# A minibinder against a NifU N-terminal domain protein

The surface this binder covers is a patchwork of loops and neighbouring helices, with cysteines and glycines in one area and a tyrosine, an asparagine and basic side chains in another. It belongs to the NIF system FeS cluster assembly NifU N-terminal domain-containing protein. The 93-residue minibinder meets it mainly through its strands.

Target sequence: MNDLDQLYQQVILDHSRERHGSGALEAPDSTSHQVNPTCGDEVTLGVRVRDGRIEAVGWEGDGCSISQASISIMHDLVDGADLTTVARLEGDFDALMHSRGRGVDDSVLDELEDAAAFEGVSKYPNRIKCALLGWIALKDALLKAGVPLDAAKAD

Starting binder: EERKMRFLFVEVVPVGEDEYDIGYLNSDGIFMFFNNLSKKEKEKLLKKLKKKVEEIKKEMEKEAKEKGWEFSLYEIEDDYGYLFIVLILREKR

All structures and binding outcomes here are computed, not measured. Each variant is made from, and compared with, the working design, meaning the best one so far.

## The strands facing target Cys39, Tyr124 and Arg127

Today's variant is F9I. Predicted call: reduces binding. Binder Phe9, on strand 1, rests against target Cys39, Cys64 and Arg127, and with isoleucine the model finds no reliable placement for the binder. In this sequence context, the smaller side chain may supply too little packing. The starting binder remains the working design.

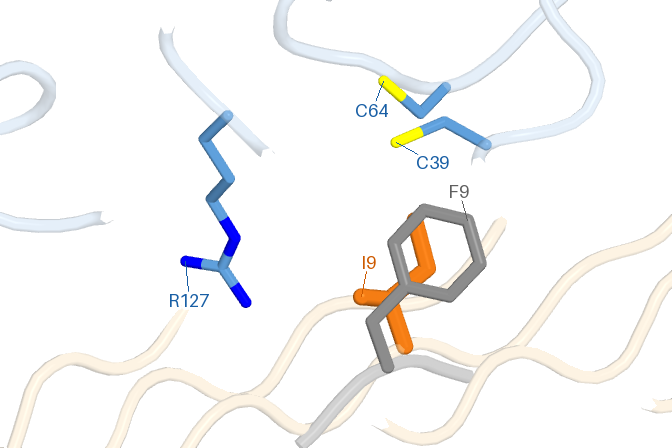
F9I beside target Cys39, Cys64 and Arg127, with the old side chain gray, the new one orange and target residues blue. The close-ups each come from a single predicted structure, whose polar contacts are dashed; the text counts only contacts that most of the models share.

After D21A, the predicted affinity is about the same. On binder strand 2, alanine touches target Tyr124 as Asp21 does, which may be why little changes. Elsewhere, binder Glu11 loses its salt bridge to target Arg127 and binder Phe33 leaves target Gly120, at no evident net cost. Asp21 stays.

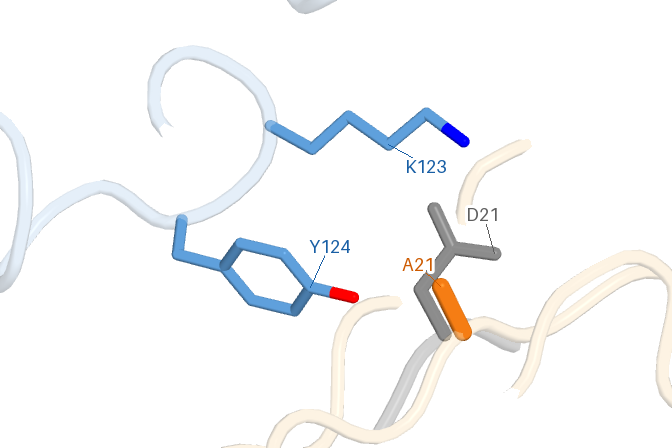
D21A beside target Lys123 and Tyr124.

The E11F variant is predicted to be a worse binder than the working design. Binder Glu11, on strand 1, lies against target Tyr124, hydrogen-bonds to the backbone of Asn126 and pairs with Arg127. A phenyl ring can make neither polar interaction, a plausible reason why the variant has no dependable pose.

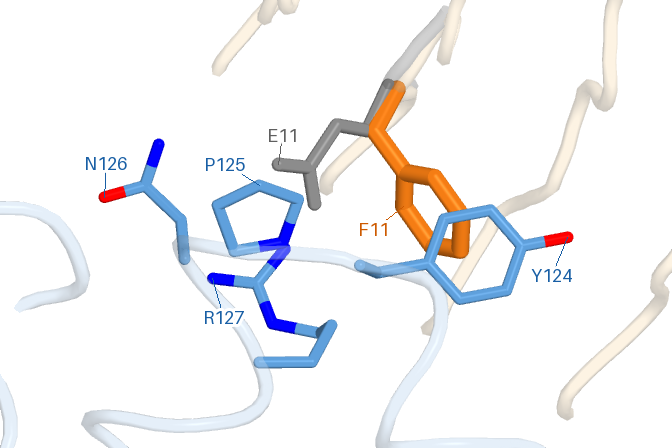
E11F laid onto the working design's pose, with target Tyr124 through Arg127.

Next is E11G+F84H. Predicted call: reduces binding. Glycine removes the binder's Glu11 side chain, while histidine puts a smaller, more polar ring on strand 5, where Phe84 contacts target Thr38, Asn126 and Arg127. The modelled complex is uncertain, and the loss cannot be assigned to either replacement.

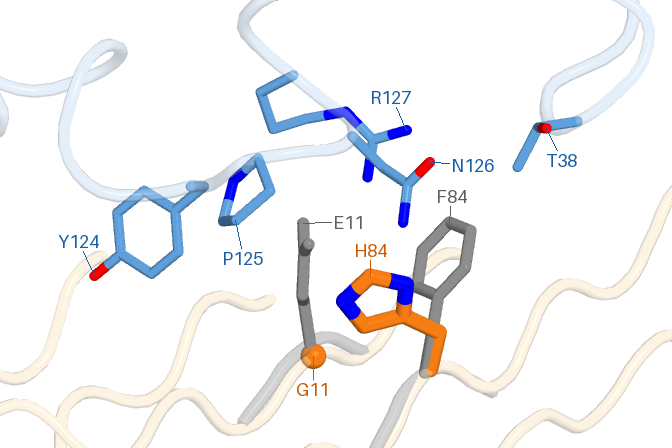
E11G+F84H laid onto the working design's pose, with target Thr38 and Tyr124 through Arg127.

After F33W, the computed affinity is lower. Binder Phe33, on strand 3, fits against target Gly120, Val121 and Tyr124. Tryptophan keeps the aromatic character but yields no trustworthy placement, so its double ring may be too bulky here.

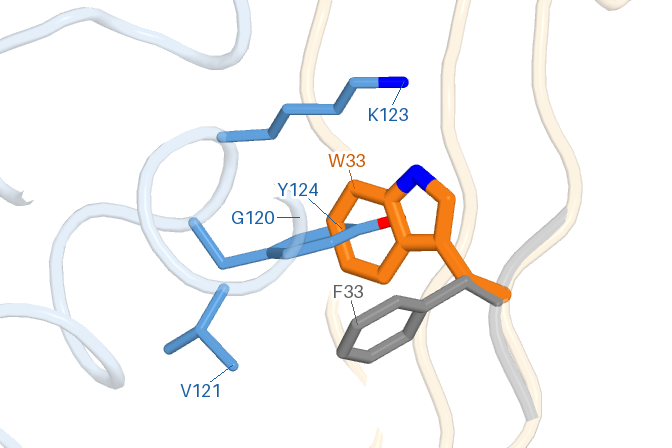
F33W laid onto the working design's pose, with target Gly120, Val121, Lys123 and Tyr124.

Against this target, E11V+F33R is expected to bind worse than the working design. Valine removes the polar reach of binder Glu11, and arginine replaces the binder's Phe33 ring with a positive charge near target Lys123. Either could hurt, but the docking is too uncertain to show new contacts. None of these variants is carried forward.

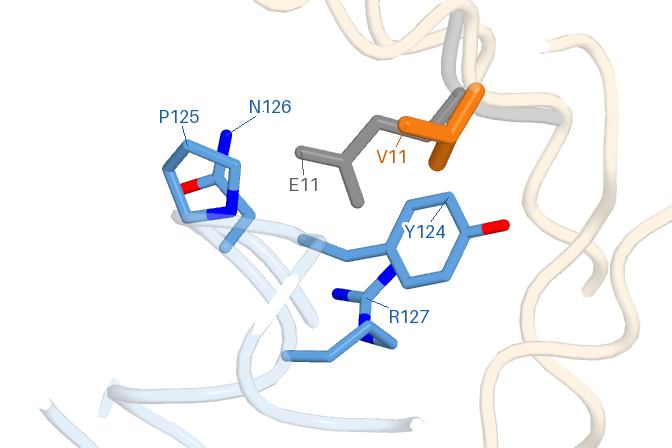
E11V laid onto the working design's pose, with target Tyr124 through Arg127.

## Binder strand 3 and the target helices

Now F31L. Predicted call: enhances binding. Binder Phe31, on strand 3, contacts target Gln9 and Ile66; leucine keeps Gln9 and exchanges Ile66 for Ile12. The branched aliphatic side chain may fit the helix carrying target Gln9 and Ile12 better than a flat ring does. F31L enters the working design.

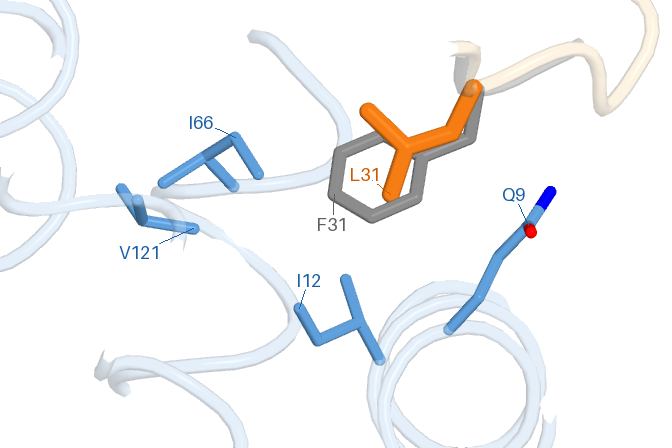
F31L beside target Gln9, Ile12, Ile66 and Val121.

After F33N, the predicted affinity is much lower. Binder Phe33 now rests on target Gly120 and Tyr124, and the small, polar asparagine leaves no convincing complex. Together with the tryptophan result, this suggests that the site needs a nonpolar group of about phenylalanine's size. Phe33 stays.

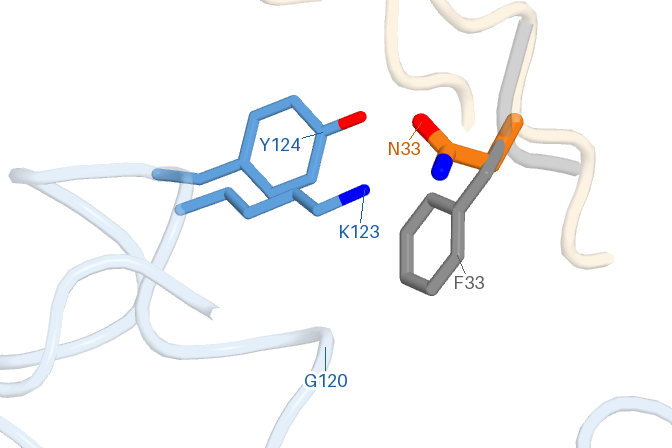
F33N laid onto the working design's pose, with target Gly120, Lys123 and Tyr124.

## The target loops around Gly63 and Pro125

The M5H variant is modelled as a far worse binder than the working design. Binder Met5, on strand 1, lies across target Gly40 and Gly63. Glycines expose their backbone, which a flexible, nonpolar chain can follow closely. Histidine's rigid, polar ring probably does this poorly, and the variant cannot be placed with confidence.

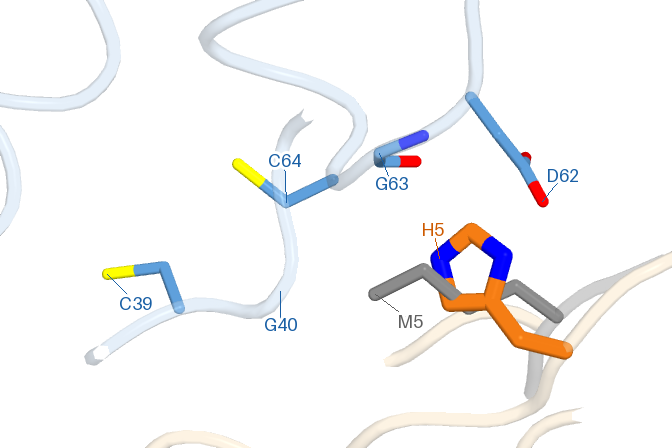
M5H beside target Cys39, Gly40 and Asp62 through Cys64.

On to Y82W. Predicted call: greatly reduces binding. Binder Tyr82, on strand 5, touches target Pro125 and hydrogen-bonds to Asn126. No reliable pose emerges with tryptophan, whose larger ring and differently placed donor may be unable to reproduce that pair of contacts.

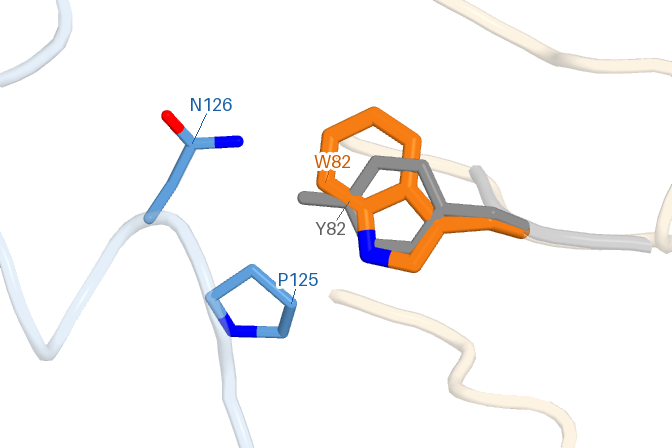
Y82W laid onto the working design's pose, with target Pro125 and Asn126.

After M5S, the expected affinity is much lower. Serine is probably too short to cover target Gly40 and Gly63 as binder Met5 does, and the binding geometry is unresolved. Both replacements at this position point to a need for a long, pliable, nonpolar side chain.

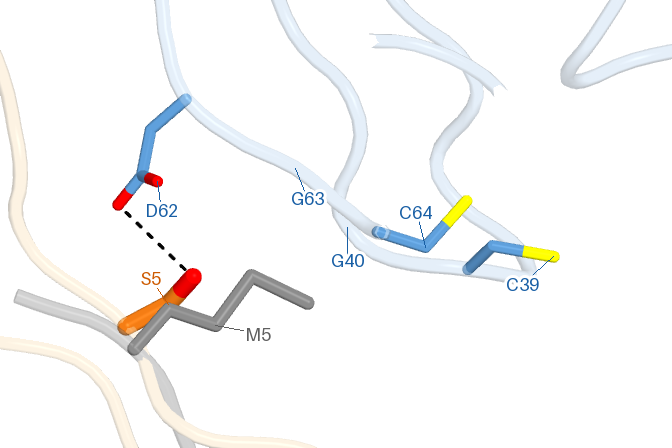
M5S beside target Cys39, Gly40 and Asp62 through Cys64.

The F9Y variant is a worse predicted binder than the working design. It adds a hydroxyl to binder Phe9, which still sits against target Cys39, Cys64 and Arg127. That group may crowd the site or be buried without a partner, though there is no dependable pose in which to check.

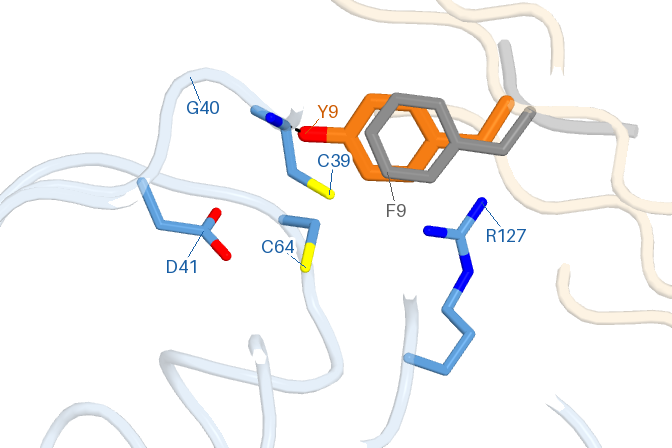
F9Y beside target Cys39 through Asp41, Cys64 and Arg127.

Next comes E11I. Predicted call: greatly reduces binding. Isoleucine might still touch target Tyr124, but it cannot replace binder Glu11's hydrogen bond to the target's Asn126 backbone or its salt bridge to Arg127. As with phenylalanine, the placement becomes uncertain, suggesting that nonpolar contact alone is insufficient here.

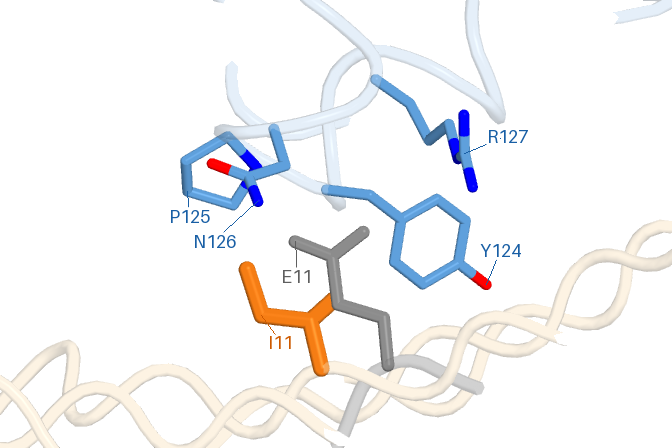
E11I beside target Tyr124 through Arg127.

After V13D+G23I, the computed affinity is much lower. Binder Val13, on strand 1, leans on target Tyr124, which binder Gly23, on strand 2, only grazes. Aspartate brings charge to a nonpolar contact, and isoleucine adds bulk where there may be little room. No credible complex results, and the two effects cannot be separated. The working design still carries only F31L.

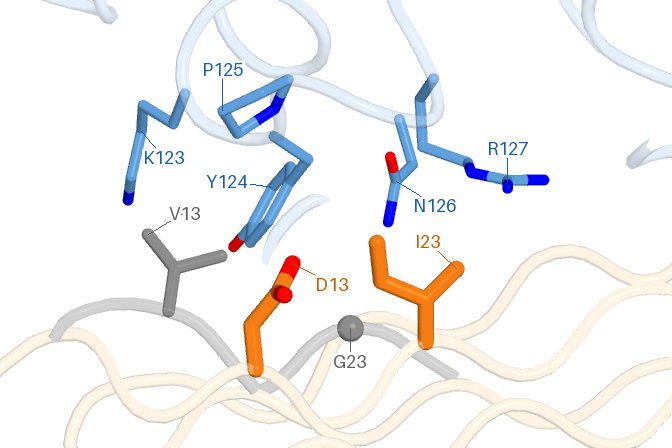
V13D+G23I beside target Lys123 through Arg127.

## Binder strands 1 and 2

Made on the Leu31 background, the F9I variant is predicted to be a better binder than the working design. Where binder Phe9 contacts target Cys39, Cys64 and Arg127, isoleucine keeps only Arg127, while binder Leu31 gains a contact with target Leu13.

The same replacement lowers predicted binding in the starting design, which differs only at binder position 31. Perhaps the smaller side chain lets the binder settle toward the target helix once leucine is there; the contacts at position 9 alone do not explain the gain. F9I joins the working design.

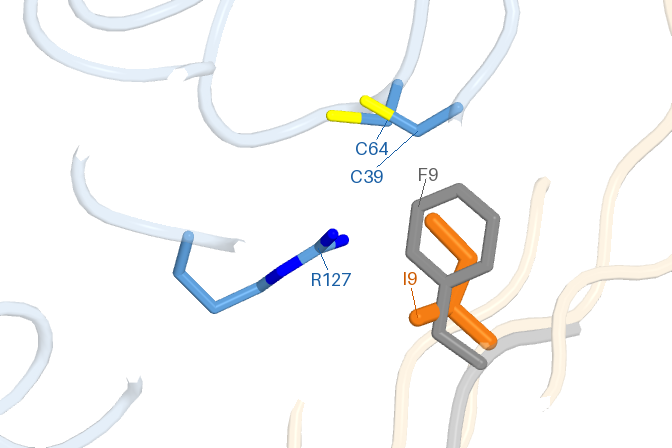
F9I beside target Cys39, Cys64 and Arg127.

Now I22N. Predicted call: greatly reduces binding. Binder Ile22, on strand 2, hydrogen-bonds through its backbone to target Tyr124. Asparagine could do the same, so that contact does not explain why the model loses a reliable pose. The isoleucine side chain may support the binder's own fold, and it stays.

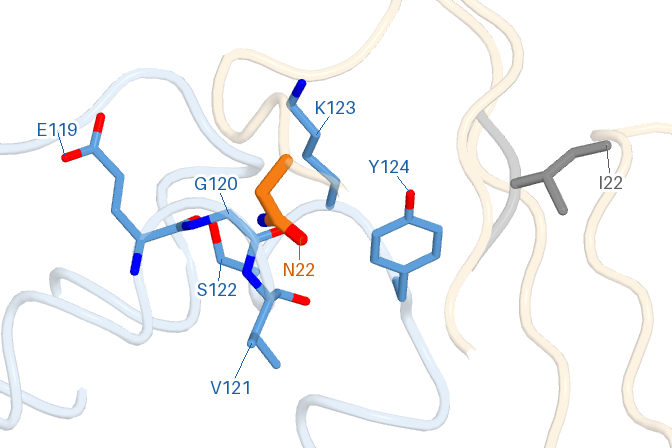
I22N laid onto the working design's pose, with target Glu119 through Tyr124.

After F7Y+L25D, the predicted affinity is much higher. On strand 1, binder Phe7 contacts target Cys64 and Ser65; tyrosine keeps the Cys64 contact and hydrogen-bonds to both the backbone and side chain of Ser65. On strand 2, binder Leu25 touches target Ile66, whereas aspartate hydrogen-bonds to target Ser65 and forms a salt bridge with Arg127.

Elsewhere, binder Ile9 gains contact with target Cys39, and binder Glu11 gives up its salt bridge to target Arg127. The new polar network probably accounts for the gain, but neither replacement is tested alone. Both are kept.

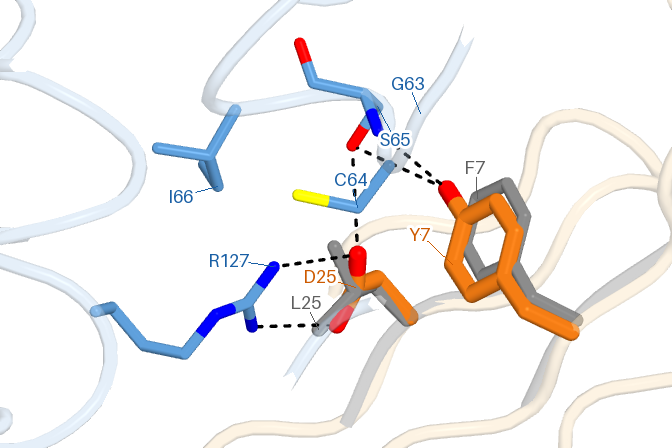
F7Y+L25D beside target Gly63 through Ile66 and Arg127.

## The whole interface

The best design overall carries F7Y+F9I+L25D+F31L. It is predicted to bind far better than the start, and its interface is modelled with confidence.

Final binder: EERKMRYLIVEVVPVGEDEYDIGYDNSDGILMFFNNLSKKEKEKLLKKLKKKVEEIKKEMEKEAKEKGWEFSLYEIEDDYGYLFIVLILREKR

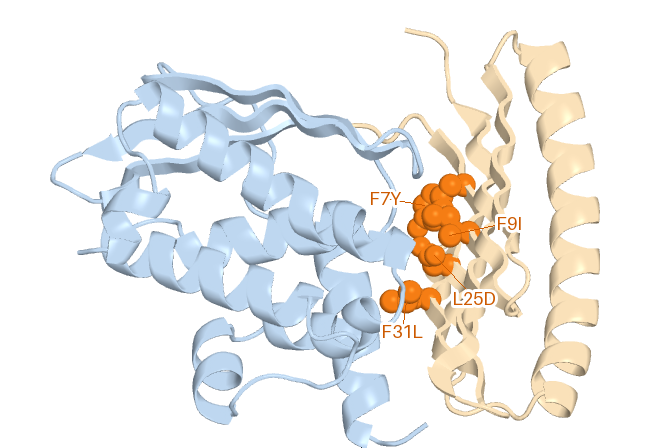
The final complex, with the target pale blue, the binder pale orange and the side chains of F7Y+F9I+L25D+F31L as orange spheres.

The predictions favor polar partners for target Ser65 and Arg127, supplied together by binder Tyr7 and Asp25. Alongside these, they favor medium-sized aliphatic side chains: binder Leu31 against target Gln9, Ile12 and Leu13, and binder Ile9 against target Cys39 and Arg127. Isoleucine helps only with Leu31 in place, so a replacement can be worth retesting after another part of the interface changes.

Around target Tyr124 through Asn126, the preferred binder residues are Phe33 for packing and Glu11 and Tyr82 for hydrogen bonds. The hydrogen bond from Glu11 appears to matter more than its salt bridge, which the best design lacks. Flexible binder Met5 suits the target's glycine-containing loops, and binder Ile22 is best retained. Binder Val13, Gly23 and Phe84 are also reasonable to keep, though the evidence comes only from paired replacements.

On the binder, the predictions argue against nonpolar replacements at position 11, polar ones at 5, 22 and 33, tyrosine at 9, and tryptophan at 33 or 82.